Designing a helical minibinder against a cystatin domain protein

How can a small helical protein grip a surface where oily side chains sit among charged ones? On this cystatin domain-containing protein from Unidentata, leucine, methionine and phenylalanine lay beside arginines, lysines and acids. Covering the first kind can drive binding, but burying the second without a partner carries a cost.

Target sequence: MFFGWRETSLLCFLLLYGVPNPSTGAPGQFPNSLIRPGAPFPVKTSDPNVQRAARLGVYRYNNRSNDIFLFKESRINNATEQIVEGVIYRLNVDIRRTECRKGIPHPNLDRCAFQKEKMLNKKLTCDFEVWFTPGEQNVHIPVMLCR

Starting binder, 77 residues: DVEALLEEAQELYERLERIRSDSELPDIEMEDLEEIIAALEEILEEGREGSPEAQRIIRAFAEQVYYLRQRVEREAQ

Predicted complex (target, then binder):
Amino acid sequence: MFFGWRETSLLCFLLLYGVPNPSTGAPGQFPNSLIRPGAPFPVKTSDPNVQRAARLGVYRYNNRSNDIFLFKESRINNATEQIVEGVIYRLNVDIRRTECRKGIPHPNLDRCAFQKEKMLNKKLTCDFEVWFTPGEQNVHIPVMLCR
Amino acid sequence: DVEALLEEAQELYERLERIRSDSELPDIEMEDLEEIIAALEEILEEGREGSPEAQRIIRAFAEQVYYLRQRVEREAQ
């Protein structure tokens, strides 16, 4: 078995994408990167980054919960953003039990309907802190408090 | 059978109460069992366990009690 075609593919990738990029600046450095943490400030709950942060909190809740049903955000009550080393979102979010069960690989919460029976329609109010660190994207969720 | 499920939920609740000293199980699970127990008692008291609505609720609670029991047994090991 010869993997030369794989090696060739990698070379083609690199050669095809030898894209120069506009430099960030003349001294090549990050521009004046003396960034101080800002104060927290309100952001719209409709902000796509707030919605993404809420969903990430929900994934963390579902991963830790002992409920067979997956929960989904039903309302983002408020949100703040704080510039630190990266960005921290602090959210207060209502989450509700859905009809989707755990154990299905690759669940799509957008396709999960909330429970319709009143006795099954559990709501929790959660405080999430969702921290997007700079660089390689790791998302940290240092706070998840649901009640 | 609704009465059997109620007994199972009550037994699981009592078991969680006895092992709660480690507190690795959040209070949410015990509150869930309390709500399940209360709901099943209400269904029985009203005599409506045969209705389609109650049947859907009972089946969902049966799945929940079973799932929680499996999690508790795994963590107790």

The binder's second and third helices faced the target's N66–F69 loop, its M119 and L120, and nearby charges including R97, R101, E117 and K122. Every structure and binding effect here was computed, and none was observed in an experiment. In each round, a script made one or two replacements in the running best. Replacements always refer to the binder.

Round 1. E63A had no appreciable effect on predicted binding. In the third helix, E63 had rested against the target's R101 and formed a salt bridge with it. Alanine gave that up and touched the target's I68 instead, suggesting that the bridge was dispensable. The starting design remained the running best.

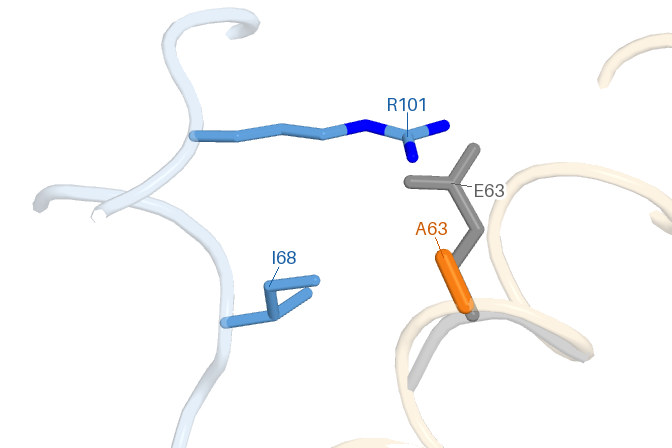
E63A near the target's I68 and R101, with the old side chain gray, the new one orange and target residues blue. Throughout, dashed lines are the polar contacts of just the one model drawn; the text goes by what most predictions agree on, which may be fewer bonds.

Round 2. Taken together, I57L and Y67F appeared binding-neutral in the model and were not kept. Both third-helix positions retained their target partners: E117, M119 and L120 for the leucine, and N66, D67, I68 and K102 for the phenylalanine. The tyrosine's hydroxyl therefore seemed to contribute little.

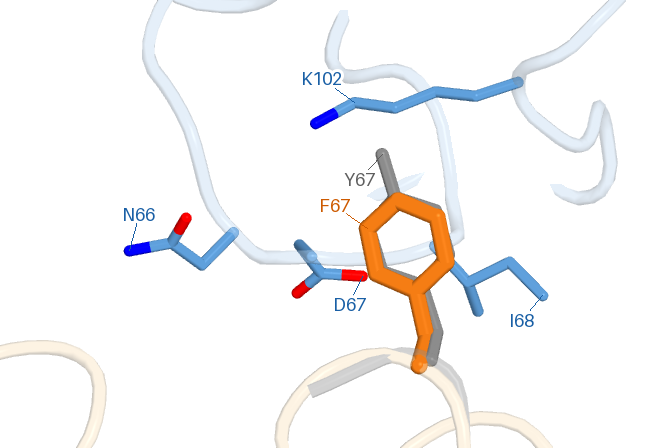
Y67F beside the target's N66, D67, I68 and K102.

Round 3. With R56L and E63K, the binder was predicted to hold the target far less firmly, and no reliable bound arrangement emerged. R56 had paired with the target's E117, and E63 with its R101. Leucine cannot form a salt bridge, and lysine would bring positive charge toward an arginine. Either could have hurt, and both were dropped.

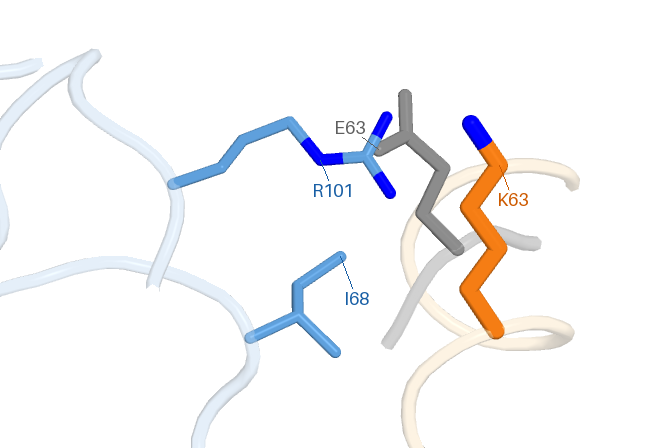
E63K with the target's I68 and R101.

Round 4. Y67I was computed to be unfavorable and was discarded. The tyrosine had lain across the target's N66, D67, I68 and K102, whereas isoleucine reached only I68. Since phenylalanine had preserved the whole footprint, a broad, flat ring probably suited this loop better than a short, branched side chain.

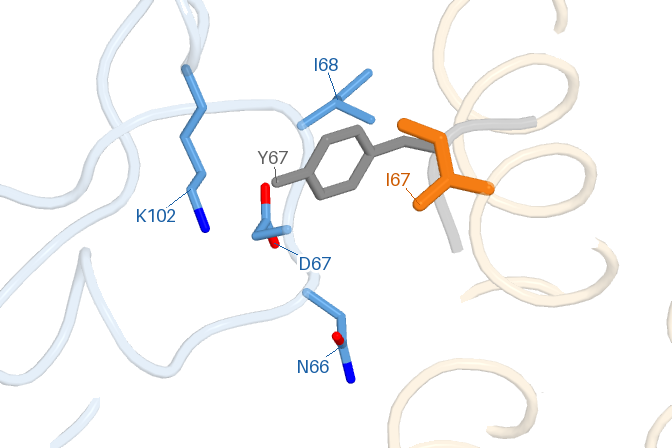
Y67I with the target's N66, D67, I68 and K102.

Round 5. As a pair, R71L and E75D appeared neutral for predicted binding, leaving the running best unchanged. Leucine still leaned on the target's N66 but lost the arginine's hydrogen bond to it, which apparently mattered little. Farther along the third helix, position 75 had no lasting target contact with either acid.

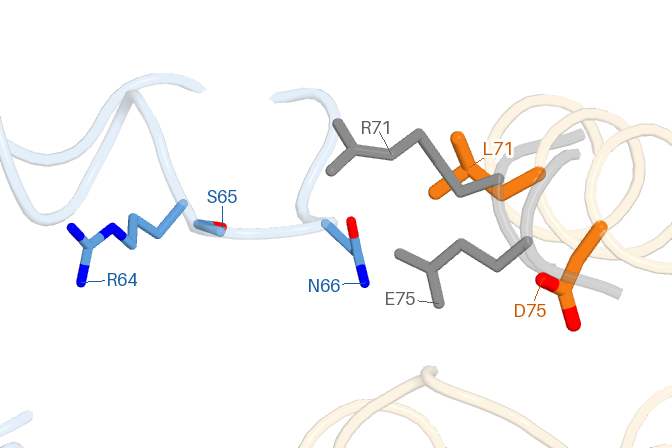
R71L and E75D, shown with the target's R64, S65 and N66.

Round 6. With A60L, the modelled binder held the target less firmly, so alanine stayed. Both side chains sat against the target's F69 and L120. With leucine, however, the binder's I57 lost touch with the target's L120, and its E63 no longer nestled against R101. The extra bulk may have pushed these neighbors away.

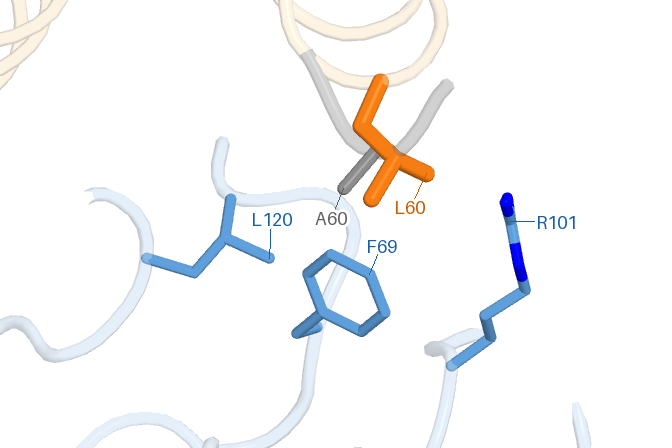
A60L among the target's F69, R101 and L120.

Round 7. The predicted effect of F61V with Y67D was strongly unfavorable, and the model could not place the binder with confidence. F61 had covered the target's M119 and L120, while Y67 had spanned the loop. Both rings gave way to small side chains, one an acid potentially close to the target's D67. Their separate effects were unknown, and neither was kept.

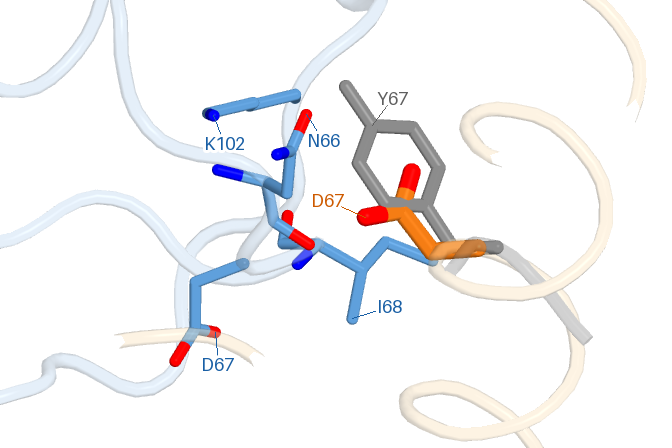
Y67D, overlaid on the earlier design's pose, with the target's N66, D67, I68 and K102.

Round 8. Together, E42Y and Y67Q appeared to disfavor binding heavily, again with no dependable predicted complex. In the second helix, E42 had touched the target's M119, where tyrosine might have been too bulky. Glutamine at 67 removed the ring over the loop, echoing earlier losses, though the pairing left the cause open. Both were set aside.

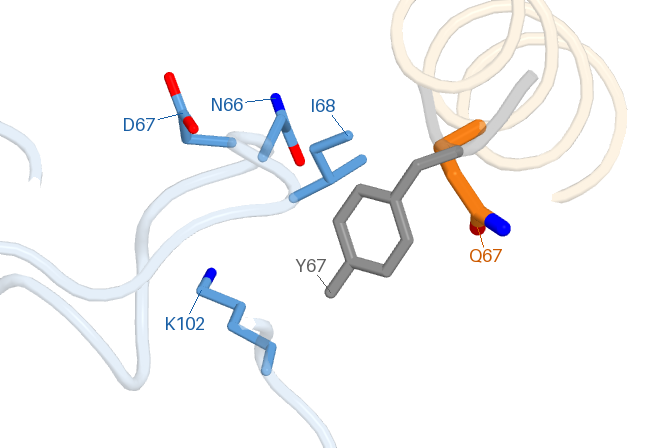
Y67Q with the target's N66, D67, I68 and K102.

Round 9. With A39G and E63D, the binder was predicted to hold the target more firmly, and this became the running best. The shorter acid kept the salt bridge to the target's R101 and settled against its I68, perhaps a snugger fit. In the second helix, glycine only grazed the M119 that alanine had touched, which offered no obvious advantage. Neither replacement could be credited alone.

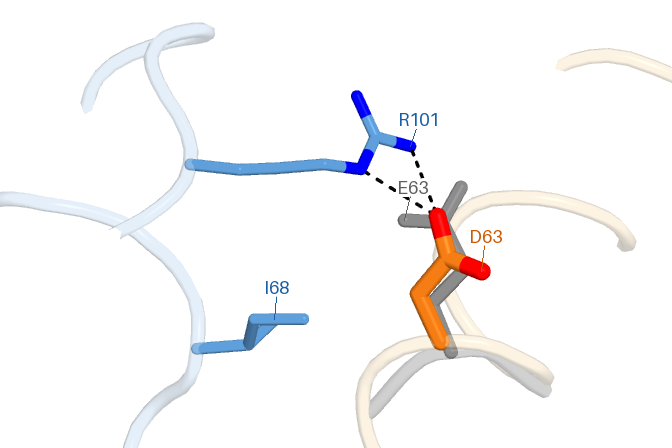
E63D beside the target's I68 and R101.

Round 10. A60D had essentially no predicted effect and was not adopted. Aspartate stayed against the target's F69 and L120 and added a salt bridge to R101, while the binder's R56 lost its bridge to E117. A compact acid seemed tolerable here, possibly because an arginine was within reach.

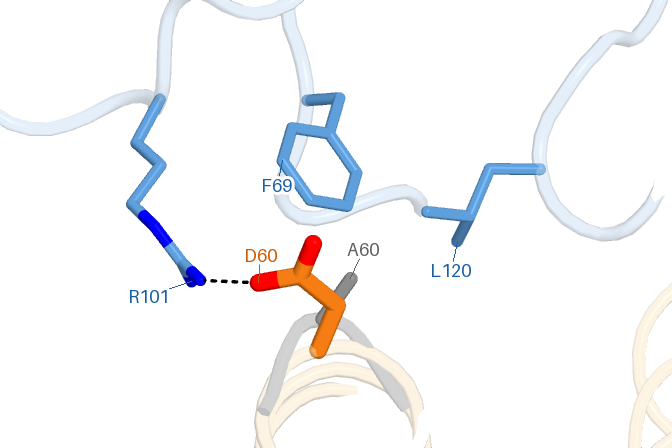
A60D among the target's F69, R101 and L120.

Round 11. Taken on its own, A60S appeared binding-neutral in the calculations, so alanine remained. Serine made the same contacts with the target's F69 and L120. Alongside the leucine and aspartate results, this suggested that size mattered more than polarity at position 60.

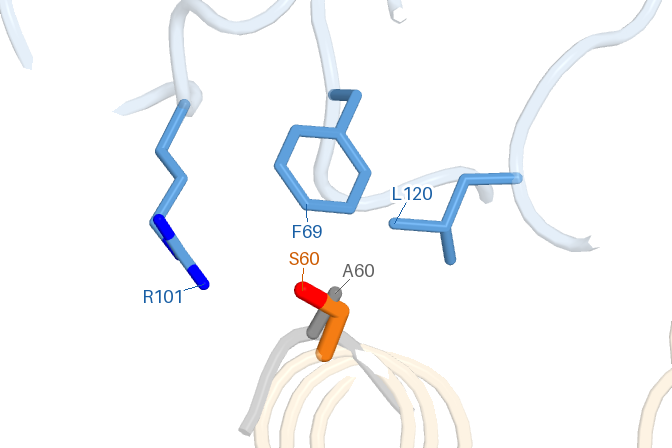
A60S with the target's F69, R101 and L120.

Round 12. With M30L and D32N in the second helix, the modelled binder held the target more firmly, and both were carried forward. D32 had bridged to the target's R97 and K122 but also sat near its negative D67. Asparagine removed that like-charge encounter and hydrogen-bonded to K122, which also picked up salt bridges from the binder's E31 and E35. Relief of repulsion was a plausible explanation, though M30L, with no persistent target contact before or after, might have contributed indirectly.

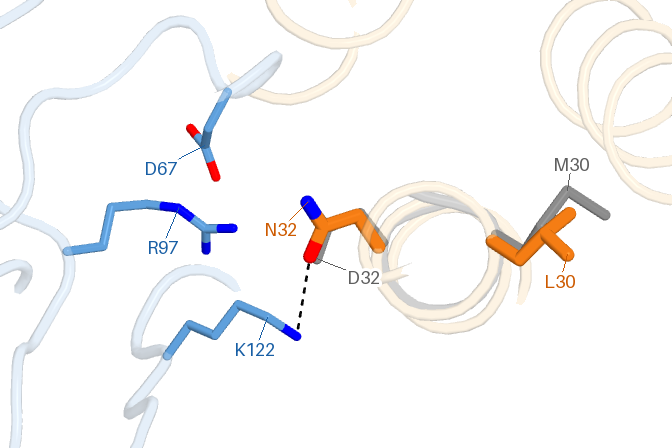
D32N and M30L, shown with the target's D67, R97 and K122.

Round 13. E35L with A60L was computed to be strongly unfavorable and was rejected. Leucine at 35 hardly reached the target's K122, giving up the glutamate's salt bridge. Leucine at 60 kept contact with L120 but lost F69. A60L had already weakened predicted binding alone, and the missing bridge may have compounded that.

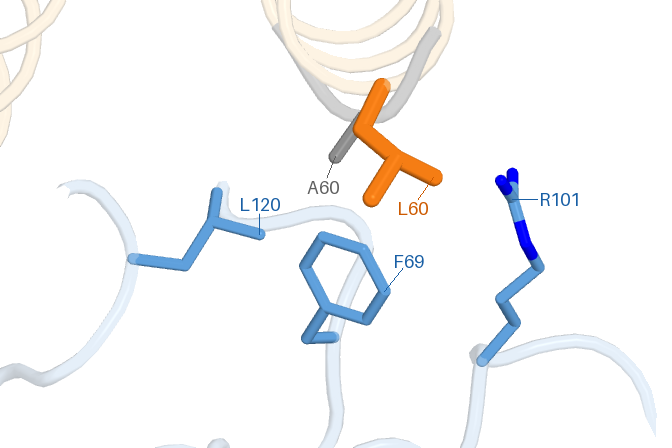
A60L with the target's F69, R101 and L120.

Round 14. Taken together, R48A and F61M appeared to leave predicted binding unchanged, and neither was retained. R48, in a binder loop, had only brushed the target's M119, and alanine made no regular contact. Methionine at 61 skimmed M119 and L120, where phenylalanine had rested on L120. This ring seemed less important than the one at 67.

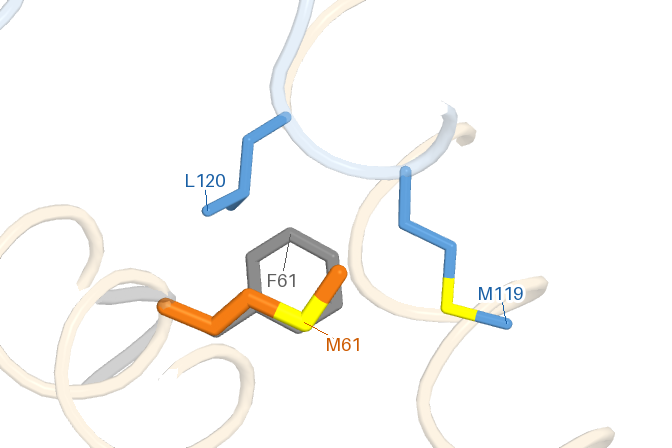
F61M near the target's M119 and L120.

Round 15. With L25F, the binder was predicted to hold the target more firmly, giving a new running best. In the loop before the second helix, leucine had made no sustained target contact. Phenylalanine lay against the target's Y61, R64 and M144, and the binder's neighboring E24 gained a salt bridge to R64. Aromatic rings suit tyrosine, methionine and arginine partners, so this one probably helped by extending the interface onto that patch.

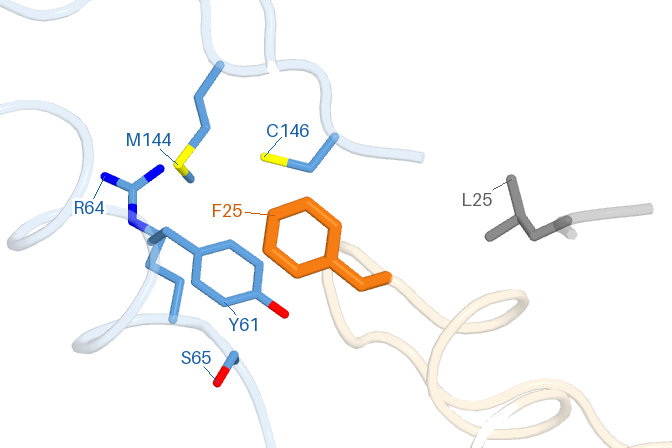
L25F, with the old binder overlaid on the new pose, beside the target's Y61, R64, S65, M144 and C146.

Round 16. The modelled effect of Q64G with R71E was strongly unfavorable, and the running best stood. Q64 had hydrogen-bonded to the target's D67 and pressed against I68 and F69, but glycine scarcely met I68 and could also have loosened the helix. Glutamate at 71 all but lost the target's N66, and the binder's F25 slipped off Y61 and M144. Leucine's earlier tolerance at 71 cast suspicion on Q64G, but a new negative charge could also have been responsible.

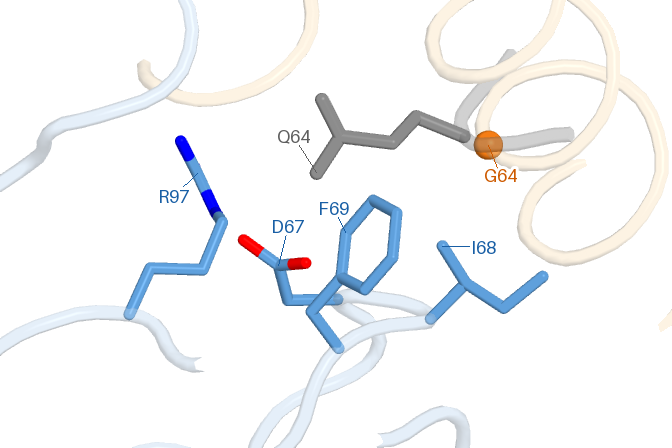
Q64G with the target's D67, I68, F69 and R97.

Round 17. As a pair, R71K and E75D appeared binding-neutral in the prediction and were not kept. Lysine stayed against the target's N66 without the arginine's hydrogen bond, much as leucine had. Shortening the acid at 75 removed only a glancing contact with N66.

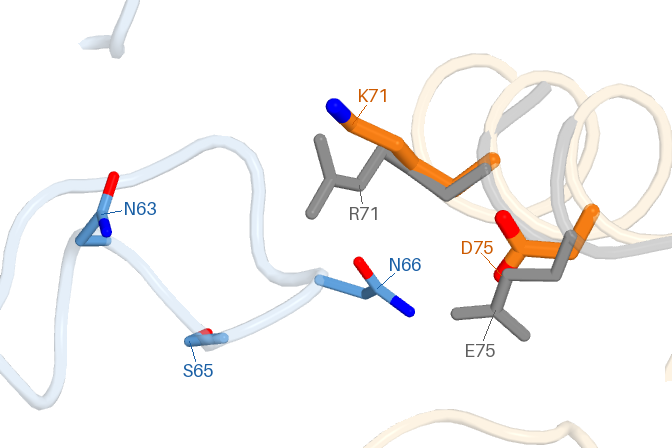
R71K and E75D, shown with the target's N63, S65 and N66.

The best design overall came from round 15 and carried L25F, M30L, D32N, A39G and E63D. It was predicted to bind far better than the start, with a confidently modelled interface.

Final binder: DVEALLEEAQELYERLERIRSDSEFPDIELENLEEIIAGLEEILEEGREGSPEAQRIIRAFADQVYYLRQRVEREAQ

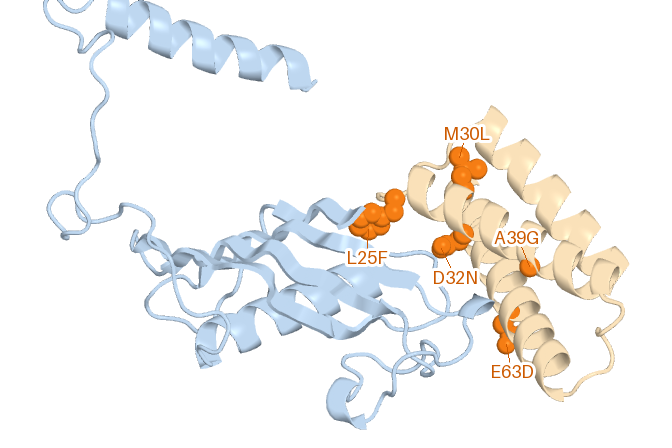
The final complex, with the target pale blue, the binder pale orange and side chains that differ from the start as orange spheres.

The predictions favored aromatic rings at two binder positions: phenylalanine at 25, against the target's Y61, R64 and M144, and tyrosine or phenylalanine at 67, across its N66–I68 stretch and K102. Over the target's M119 and L120, they supported hydrophobic side chains at 57 and 61, with some freedom of shape. Position 60, against F69 and L120, suited a compact residue.

Among polar contacts, the favored design placed neutral asparagine at 32, acids at 31 and 35 for the target's K122, aspartate at 63 by R101, and glutamine at 64 on the loop. These preferences were less certain, since they came largely from paired replacements, and the bridge to R101 could be lost without evident cost. Position 71 accepted arginine, lysine or leucine against N66.

The clearest things to avoid, according to the predictions, were leucine's bulk at 60 and loss of the ring at 67. Lysine at 63, leucine at 35 or 56, glycine at 64 and glutamate at 71 also deserved caution, although each was tried only alongside another replacement.